Designing a minibinder against Immunity protein 22

How can a small helical protein hold a surface where aromatic and aliphatic side chains on strands are bordered by loops crowded with aspartate and glutamate? Covering the nonpolar groups releases water, but taking water from the nearby carboxylates costs energy. This site on Immunity protein 22, from Pseudomonadales, poses that problem to a binder of 64 residues in three helices.

Target sequence: MPHPRQETLNHPDALDCTVYRPDEQDPDAEEQDLGDAKVLITGAFETPLDWDAHQREDYFGEEDPTHFVTAHIECLAKPATKAFFMAESGDYVAVQASLDEVVMYYVYDHEETDHGRHYVLIRDDEEL

Starting binder sequence: SKRLRRYFRGLKLQLRILIKMYPPKQRKQLQKLRDELIAKYKAGELTMEDIKRIAKERNAIVAQ

Backbone model:
């Protein structure tokens, strides 16, 4: 069954977040605030079973594979409105973990599936 | 590098968000860290060691 947008928005484990999009040409430019969203982290990212070591190395590069998670992300704005957006690779997801704590994720990849768009995120701020 | 740029952007953004959340004393300290981060990056001098140090200093500021 598809994972409908409302299941993410209403999920008890979904976290409040804001999605930001960087300017790819000017790293000094302030990231664009796309708007508020819900992020539902679904688990550790597991590579396809048919990947060989070269495919895994190409995918992860210098990144630590244990920092990768899968997620659903749904903005609070309704589809077919001006404020609606979909998170994309290169975006940052700022999760409001508490009143005074923000946990940063980076959108590494995404794919369209039978169950909607699935994201691969890196947890960016762990033990920096 | 691509990885360094990702960490730079993430930390720069996180500091911007935190500055809005904290009172004037911590805000000033966080702004100083953010200014240092940006200045080092623009000068081509930022390293992953700098990223780790700045993140550690951020944690100390917000733990106050």
């Amino acid at each position: 069954m598809p994972h409908p947008r409302q299941e993410t928005l209403n999920h008890p484990d979904a976290l409040d977040c804001t999605v930001y999009r960087p300017d790819e040409q000017d790293p000094d430019a302030e990231e664009q605030d796309l708007g508020d969203a819900k992020v539902l982290i679904t688990g550790a990212f597991e590579t396809p079973l048919d990947w060989d070591a070269h495919q895994r190395e190409d995918y992860f590069g210098e990144e630590d594979p244990t920092h990768f998670v899968t997620a659903h992300i749904e903005c609070l704005a309704k589809p077919a409105t001006k404020a609606f957006f979909m998170a994309e690779s290169g975006d940052y997801v700022a999760v409001q973990a508490s009143l005074d704590e923000v946990v940063m994720y980076y959108v590494y990849d995404h794919e369209e599936t039978d169950h909607g768009r699935h994201y691969v995120l890196i947890r960016d701020d762990e033990e920096l | 590098s691509k990885r360094l740029r990702r960490y730079f952007r993430g930390l720069k953004l996180q500091l911007r968000i935190l500055i809005k959340m904290y009172p004037p004393k911590q805000r000033k300290q966080l702004q100083k860290l953010r200014d240092e981060l940006i200045a080092k990056y623009k000068a081509g001098e930022l390293t992953m060691e700098d990223i780790k140090r700045i993140a550690k200093e951020r944690n100390a500021i917000v733990a106050q």

All structures and outcomes described here are computed, and none is measured in an experiment. Each variant is made from the running best, initially the starting binder, and compared with it. Target residues are always identified as such; all others belong to the binder.

1. Q: What happens when Gln14 to Thr in helix 1 is paired with Arg34 to Leu in helix 2? A: The variant ranks about the same and is not kept. Gln14 hydrogen-bonds to the backbone of target Val102 and rests against target Met104, whereas Thr only grazes that methionine. Leu34 gives up a salt bridge to target Glu30. Arg16 rearranges its contacts along the same acidic loop, which may offset the losses.

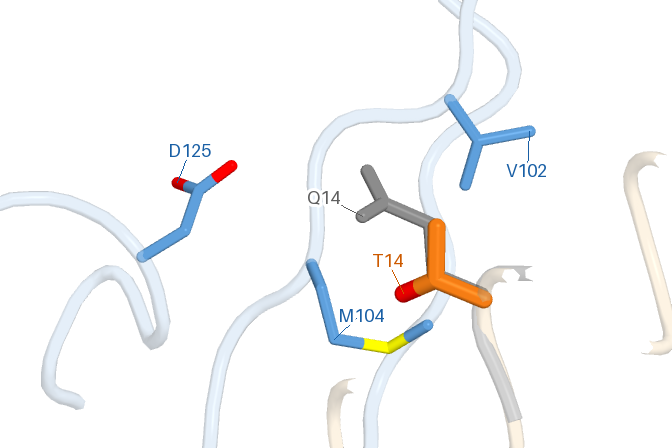
Gln14 to Thr, with the old side chain in gray, the new one in orange, and target Val102, Met104 and Asp125 in blue. Throughout, dashed lines are the polar contacts of just the one model drawn; the text counts only contacts that most of the models share.

2. Q: How does Arg6 to Ser, in helix 1, fare? A: Predicted affinity is far lower, so Arg6 stays. Arginine forms salt bridges with target Glu63 and Asp124 and lies against target Tyr92, Tyr106 and Ile122. Serine retains only the backbone hydrogen bond to target Tyr92. Charge pairing and packing disappear together, so either could account for the drop.

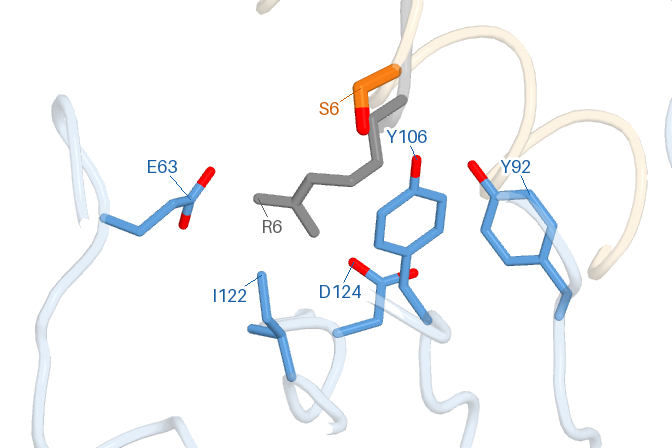
Arg6 to Ser, with target Glu63, Tyr92, Tyr106, Ile122 and Asp124.

3. Q: What follows from Tyr22 to Phe, in the loop after helix 1, together with Ala55 to Arg in helix 3? A: The pair is computed to be favorable and gives the new running best. Ala55 has no lasting contact, but Arg55 forms a salt bridge with target Asp125 and hydrogen-bonds to the backbone of target Asp124 and Glu126. Position 22 trades a hydrogen bond to the backbone of target Asp100 for packing against that residue. The arginine looks well matched to its acidic loop, though neither mutation is tested alone.

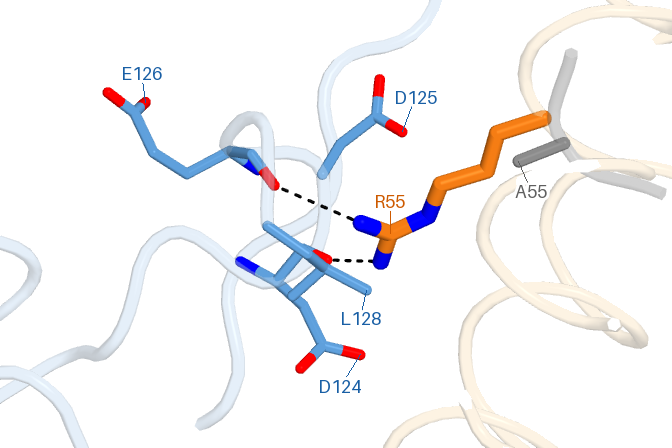
Ala55 to Arg, with target Asp124, Asp125, Glu126 and Leu128.

4. Q: What is the effect of Arg6 to Thr combined with Gln14 to Ile? A: Predicted affinity is essentially unchanged, and the running best stands. Thr6 loses the salt bridges but keeps the backbone hydrogen bond to target Tyr92 and still touches target Tyr106. Ile14 stays against target Met104 without bonding to target Val102. New salt bridges, from Arg3 to target Glu62 and from Arg55 to target Asp124, may compensate.

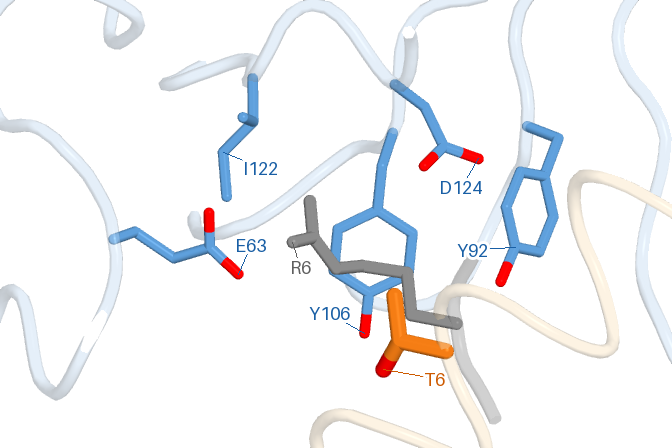
Arg6 to Thr, beside target Glu63, Tyr92, Tyr106, Ile122 and Asp124.

5. Q: Where does Arg58 to Leu, in helix 3, leave the design? A: It ranks worse, and the mutation is dropped. Arg58 pairs with the carboxylate of target Asp125, while leucine finds no stable partner. Nearby Arg55 also loses its hydrogen bond to the backbone of target Glu126. Positive charge on this helix probably helps hold the acidic loop.

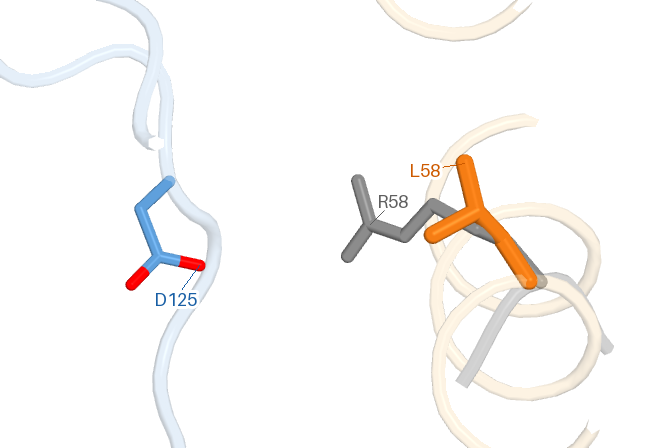
Arg58 to Leu, with target Asp125.

6. Q: What does Ile17 to Met, in helix 1, do? A: This mutation is computed to be unfavorable and is set aside. Isoleucine sits against target Tyr20, and methionine reaches further, to target Ala94 and Val102 as well. The wider contact does not explain the result. One possibility is that a flexible chain costs more to fix in place than a compact, branched one; Arg16 also loses a hydrogen bond to the backbone of target Glu31.

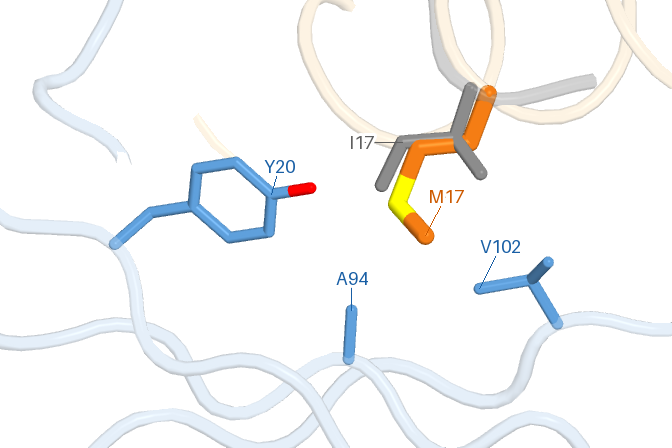
Ile17 to Met, with target Tyr20, Ala94 and Val102.

7. Q: How does the design respond to Arg9 to Gln in helix 1? A: Predicted affinity is higher, and this becomes the running best. Glutamine keeps the packing against target Pro22 and Tyr92 but gives up a salt bridge to target Glu24. Meanwhile Phe8 and Lys42 settle against target Pro27, and Arg16 pairs with target Glu31. The smaller, neutral side chain may let this target loop sit more closely against the binder.

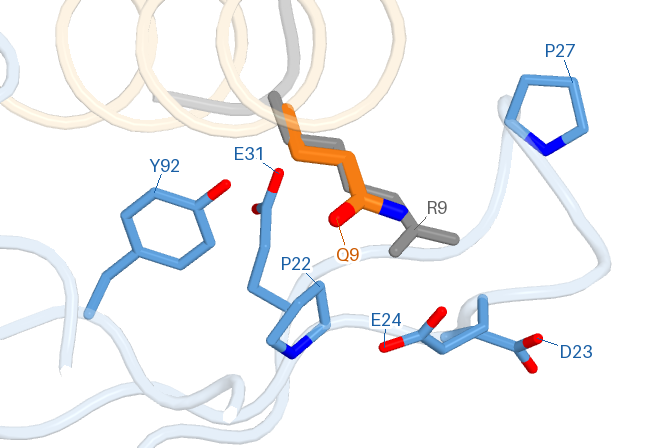
Arg9 to Gln, with target Pro22, Asp23, Glu24, Pro27, Glu31 and Tyr92.

8. Q: What comes of Lys42 to Glu in helix 2? A: The variant ranks worse, so Lys42 remains. Lysine lies along target Pro27 and Asp28 and forms a salt bridge with the latter. Glutamate instead puts a negative charge beside that aspartate, and Phe8 loses touch with target Pro27. Replacing attraction with repulsion is the likely cause.

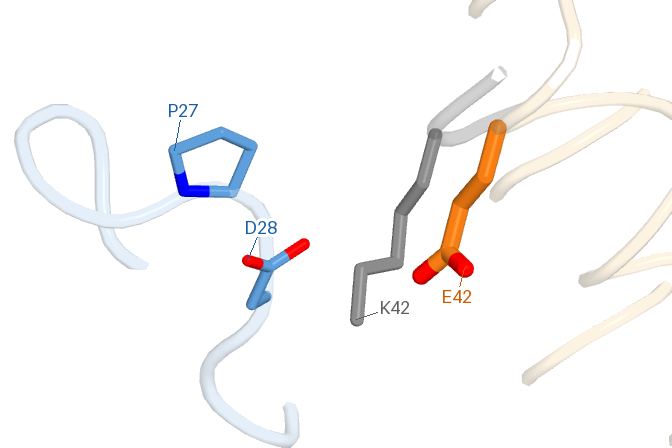
Lys42 to Glu, with target Pro27 and Asp28.

9. Q: How do Lys32 to Ala in helix 2 and Val62 to Ile in helix 3 fare together? A: They are computed to be neutral and are not carried forward. Position 32 makes no sustained target contact with either side chain, and Ile62 only brushes target Asp100. An almost unaltered interface fits the outcome.

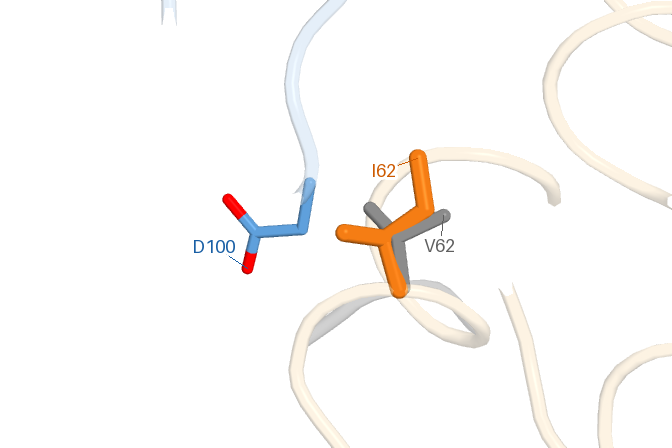
Val62 to Ile, with target Asp100.

10. Q: What happens with Phe8 to Val, in helix 1, plus Lys42 to Phe? A: Predicted affinity is much lower, and both are discarded. Valine no longer reaches target Pro27, and Phe42 touches target Asp28 but cannot pair with its charge. Lys12 also loses its hydrogen bond to the backbone of target Ala29. Both mutations appear to loosen the same loop, and their shares cannot be separated.

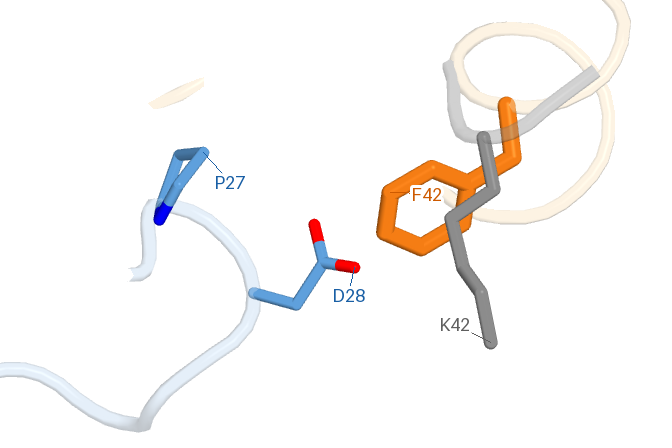
Lys42 to Phe, with target Pro27 and Asp28.

11. Q: What is the result of Arg5 to Gln, in helix 1, alongside Val62 to Ile? A: The variant ranks about level with the running best, which is retained. A salt bridge from Arg5 to target Glu24 gives way to a hydrogen bond with that residue's backbone, so one polar contact may stand in for another. Ile62 again makes only glancing contact with target Asp100.

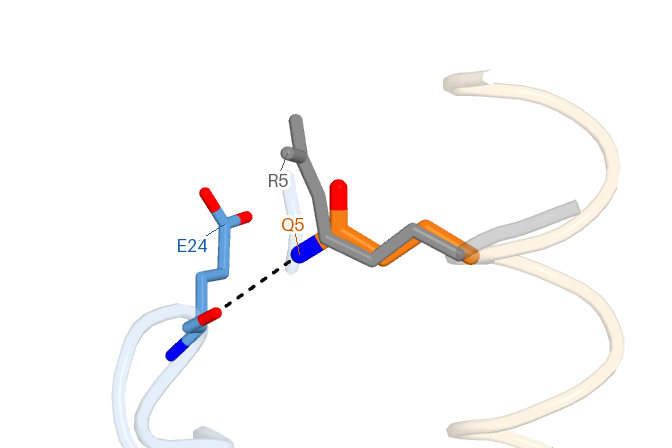
Arg5 to Gln, with target Glu24.

12. Q: What do Lys12 to Arg in helix 1 and Tyr41 to Trp in helix 2 do jointly? A: Predicted affinity hardly moves, and neither is adopted. Arg12 preserves the salt bridge to target Glu31 and the hydrogen bonds to the backbone of target Pro27 and Ala29, adding another at target Asp28. Trp41 hydrogen-bonds to that aspartate instead of resting on target Pro27, and Phe8 leaves the proline too. The polar gains may simply balance the lost packing.

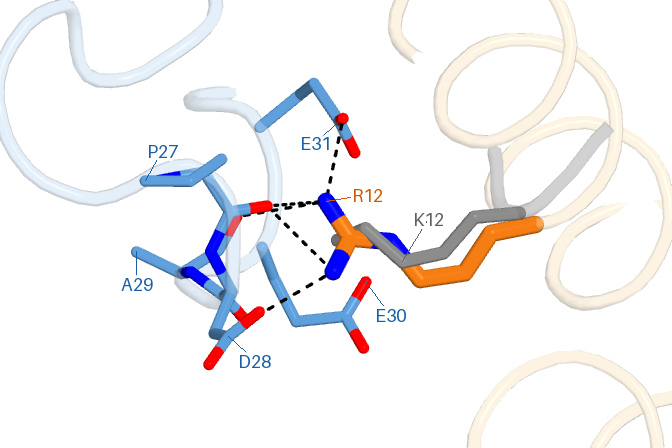
Lys12 to Arg, with target Pro27, Asp28, Ala29, Glu30 and Glu31.

13. Q: How does Lys32 to Ala fare on its own? A: It ranks about the same, leaving the running best in place. Neither side chain engages the target steadily. Contacts shift around target Asp124, whose salt bridge passes from Arg6 to Arg55, with no evident net effect.

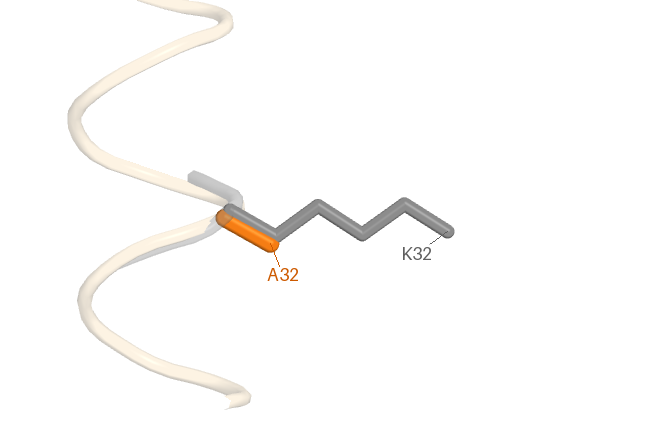
Lys32 to Ala, with no target residue near enough to be drawn.

14. Q: What follows from Ile17 to Glu? A: The mutation is computed to be unfavorable, so Ile17 stays. Glutamate still lies against target Tyr20 and Val102 and even hydrogen-bonds to the tyrosine. That bond probably fails to repay the cost of partly burying a carboxylate on an already acidic target. Further away, Arg3 and Arg6 lose salt bridges to target Glu63 and Asp124, respectively.

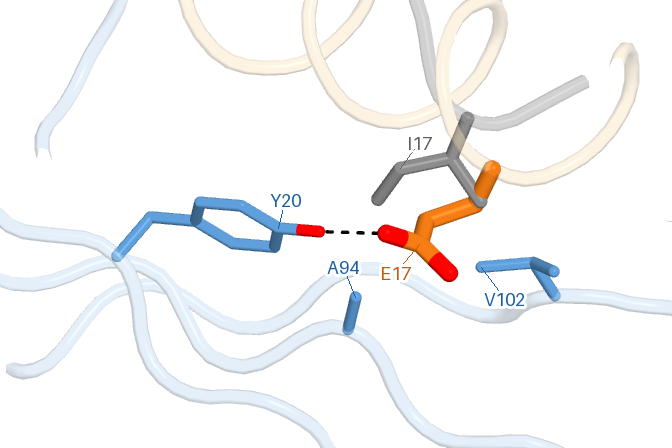
Ile17 to Glu, with target Tyr20, Ala94 and Val102.

15. Q: What is the effect of Lys20 to Arg in helix 1? A: Predicted affinity is about the same, and the mutation is not kept. Neither residue has a persistent partner on the target and the charge is conserved, so the interface has little reason to respond.

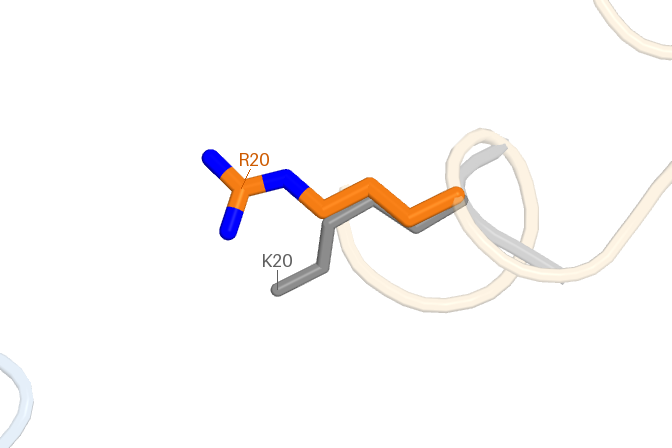
Lys20 to Arg, with no target residue close enough to appear.

16. Q: What does Arg6 to Thr do by itself? A: It is computed to be neutral, and the running best keeps Arg6. Threonine gives up the salt bridges to target Glu63 and Asp124 and the contact with target Ile122, but retains the backbone hydrogen bond to target Tyr92 and the packing against target Tyr106. Serine lacks that packing, which suggests it matters more than charge here. However, serine is tested before Arg55 and the other adopted mutations arrive, so the background may also contribute.

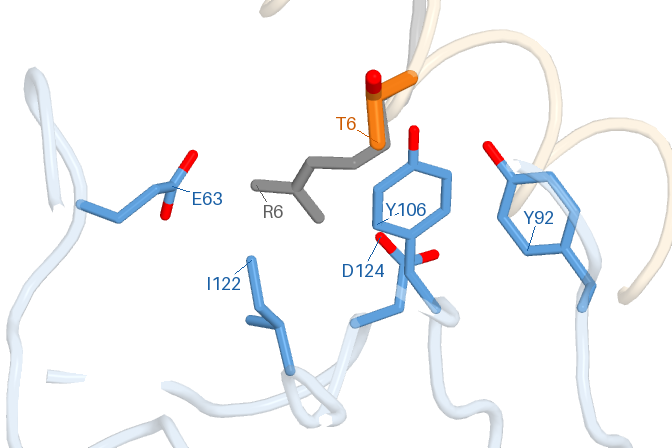
Arg6 to Thr, with target Glu63, Tyr92, Tyr106, Ile122 and Asp124.

17. Q: Where do Arg6 to Gln and Gln14 to Asn leave the design? A: It ranks much as before, and the pair is not taken up. Like threonine, Gln6 keeps the backbone bond to target Tyr92 and the contact with target Tyr106. The shorter Asn14 touches target Met104 but misses the backbone of target Val102. Arg55 and Arg58 gain salt bridges to target Asp125, possibly making up for those lost at position 6.

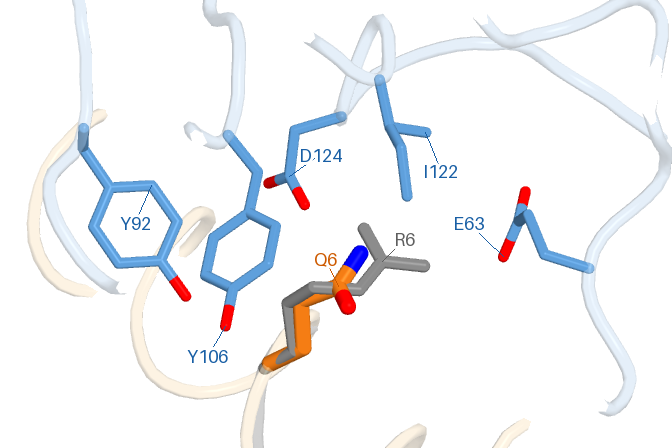
Arg6 to Gln, with target Glu63, Tyr92, Tyr106, Ile122 and Asp124.

18. Q: What comes of Tyr7 to Ala, in helix 1, with Val62 to Ile? A: Predicted affinity is higher, and both mutations enter the running best. Tyr7 leans on target Leu128, whereas Ala7 only skims target Asp124, and Ile62 scarcely meets target Asp100. Ser1 gains a hydrogen bond to target Glu62 and Arg58 a salt bridge to target Asp125, but other contacts vanish, so the interface offers no clear explanation. The other variants containing Ile62 are neutral, which hints at a role for Ala7, although that mutation is never tested alone.

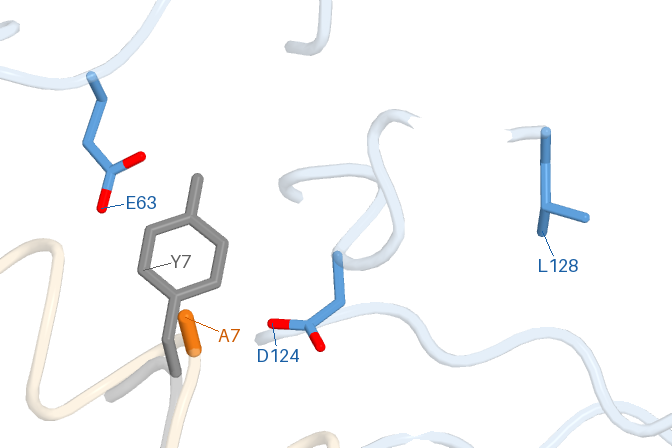
Tyr7 to Ala, with target Glu63, Asp124 and Leu128.

The overall best is variant 18, which carries Tyr7 to Ala, Arg9 to Gln, Tyr22 to Phe, Ala55 to Arg and Val62 to Ile. It ranks far better than the starting binder, and its interface is predicted with confidence.

Final binder sequence: SKRLRRAFQGLKLQLRILIKMFPPKQRKQLQKLRDELIAKYKAGELTMEDIKRIRKERNAIIAQ

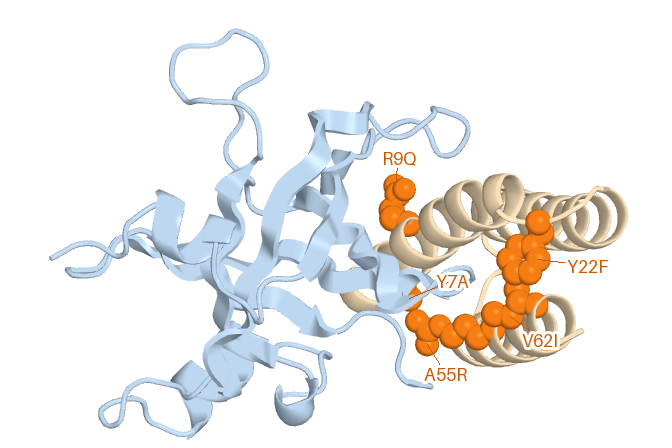
The final complex, with the target in pale blue, the binder in pale orange and the side chains that differ from the start as orange spheres.

What does this target want from a binder? The predictions favor a helix that lays nonpolar side chains across the strands. Leu13, which is never varied, covers target Tyr20, Tyr92 and Met104, while Ile17 meets target Tyr20 and Val102 and is preferred to both a longer, flexible residue and an acidic one. Met21 and Phe22 extend the contact to target Asp100. Position 6 appears to need enough side chain to reach target Tyr106, as Arg, Thr and Gln all do.

Around this center, the predictions favor positive charge at particular places: Lys42 beside target Asp28, and Arg58 beside target Asp125, where Arg55 joins it as part of a favorable pair of mutations. Lys12 and Arg16 engage target Glu31 and the backbone of its loop, and the rings of Phe8 and Tyr41 rest on target Pro27. Not every salt bridge helps, since neutral Gln is preferred to Arg at position 9, and a small residue serves at position 7, at least alongside Ile62. The changes to avoid, by these predictions, are Ser at position 6, Met or Glu at 17, Glu at 42, Leu at 58, and the joint loss of the ring at 8 and the positive charge at 42.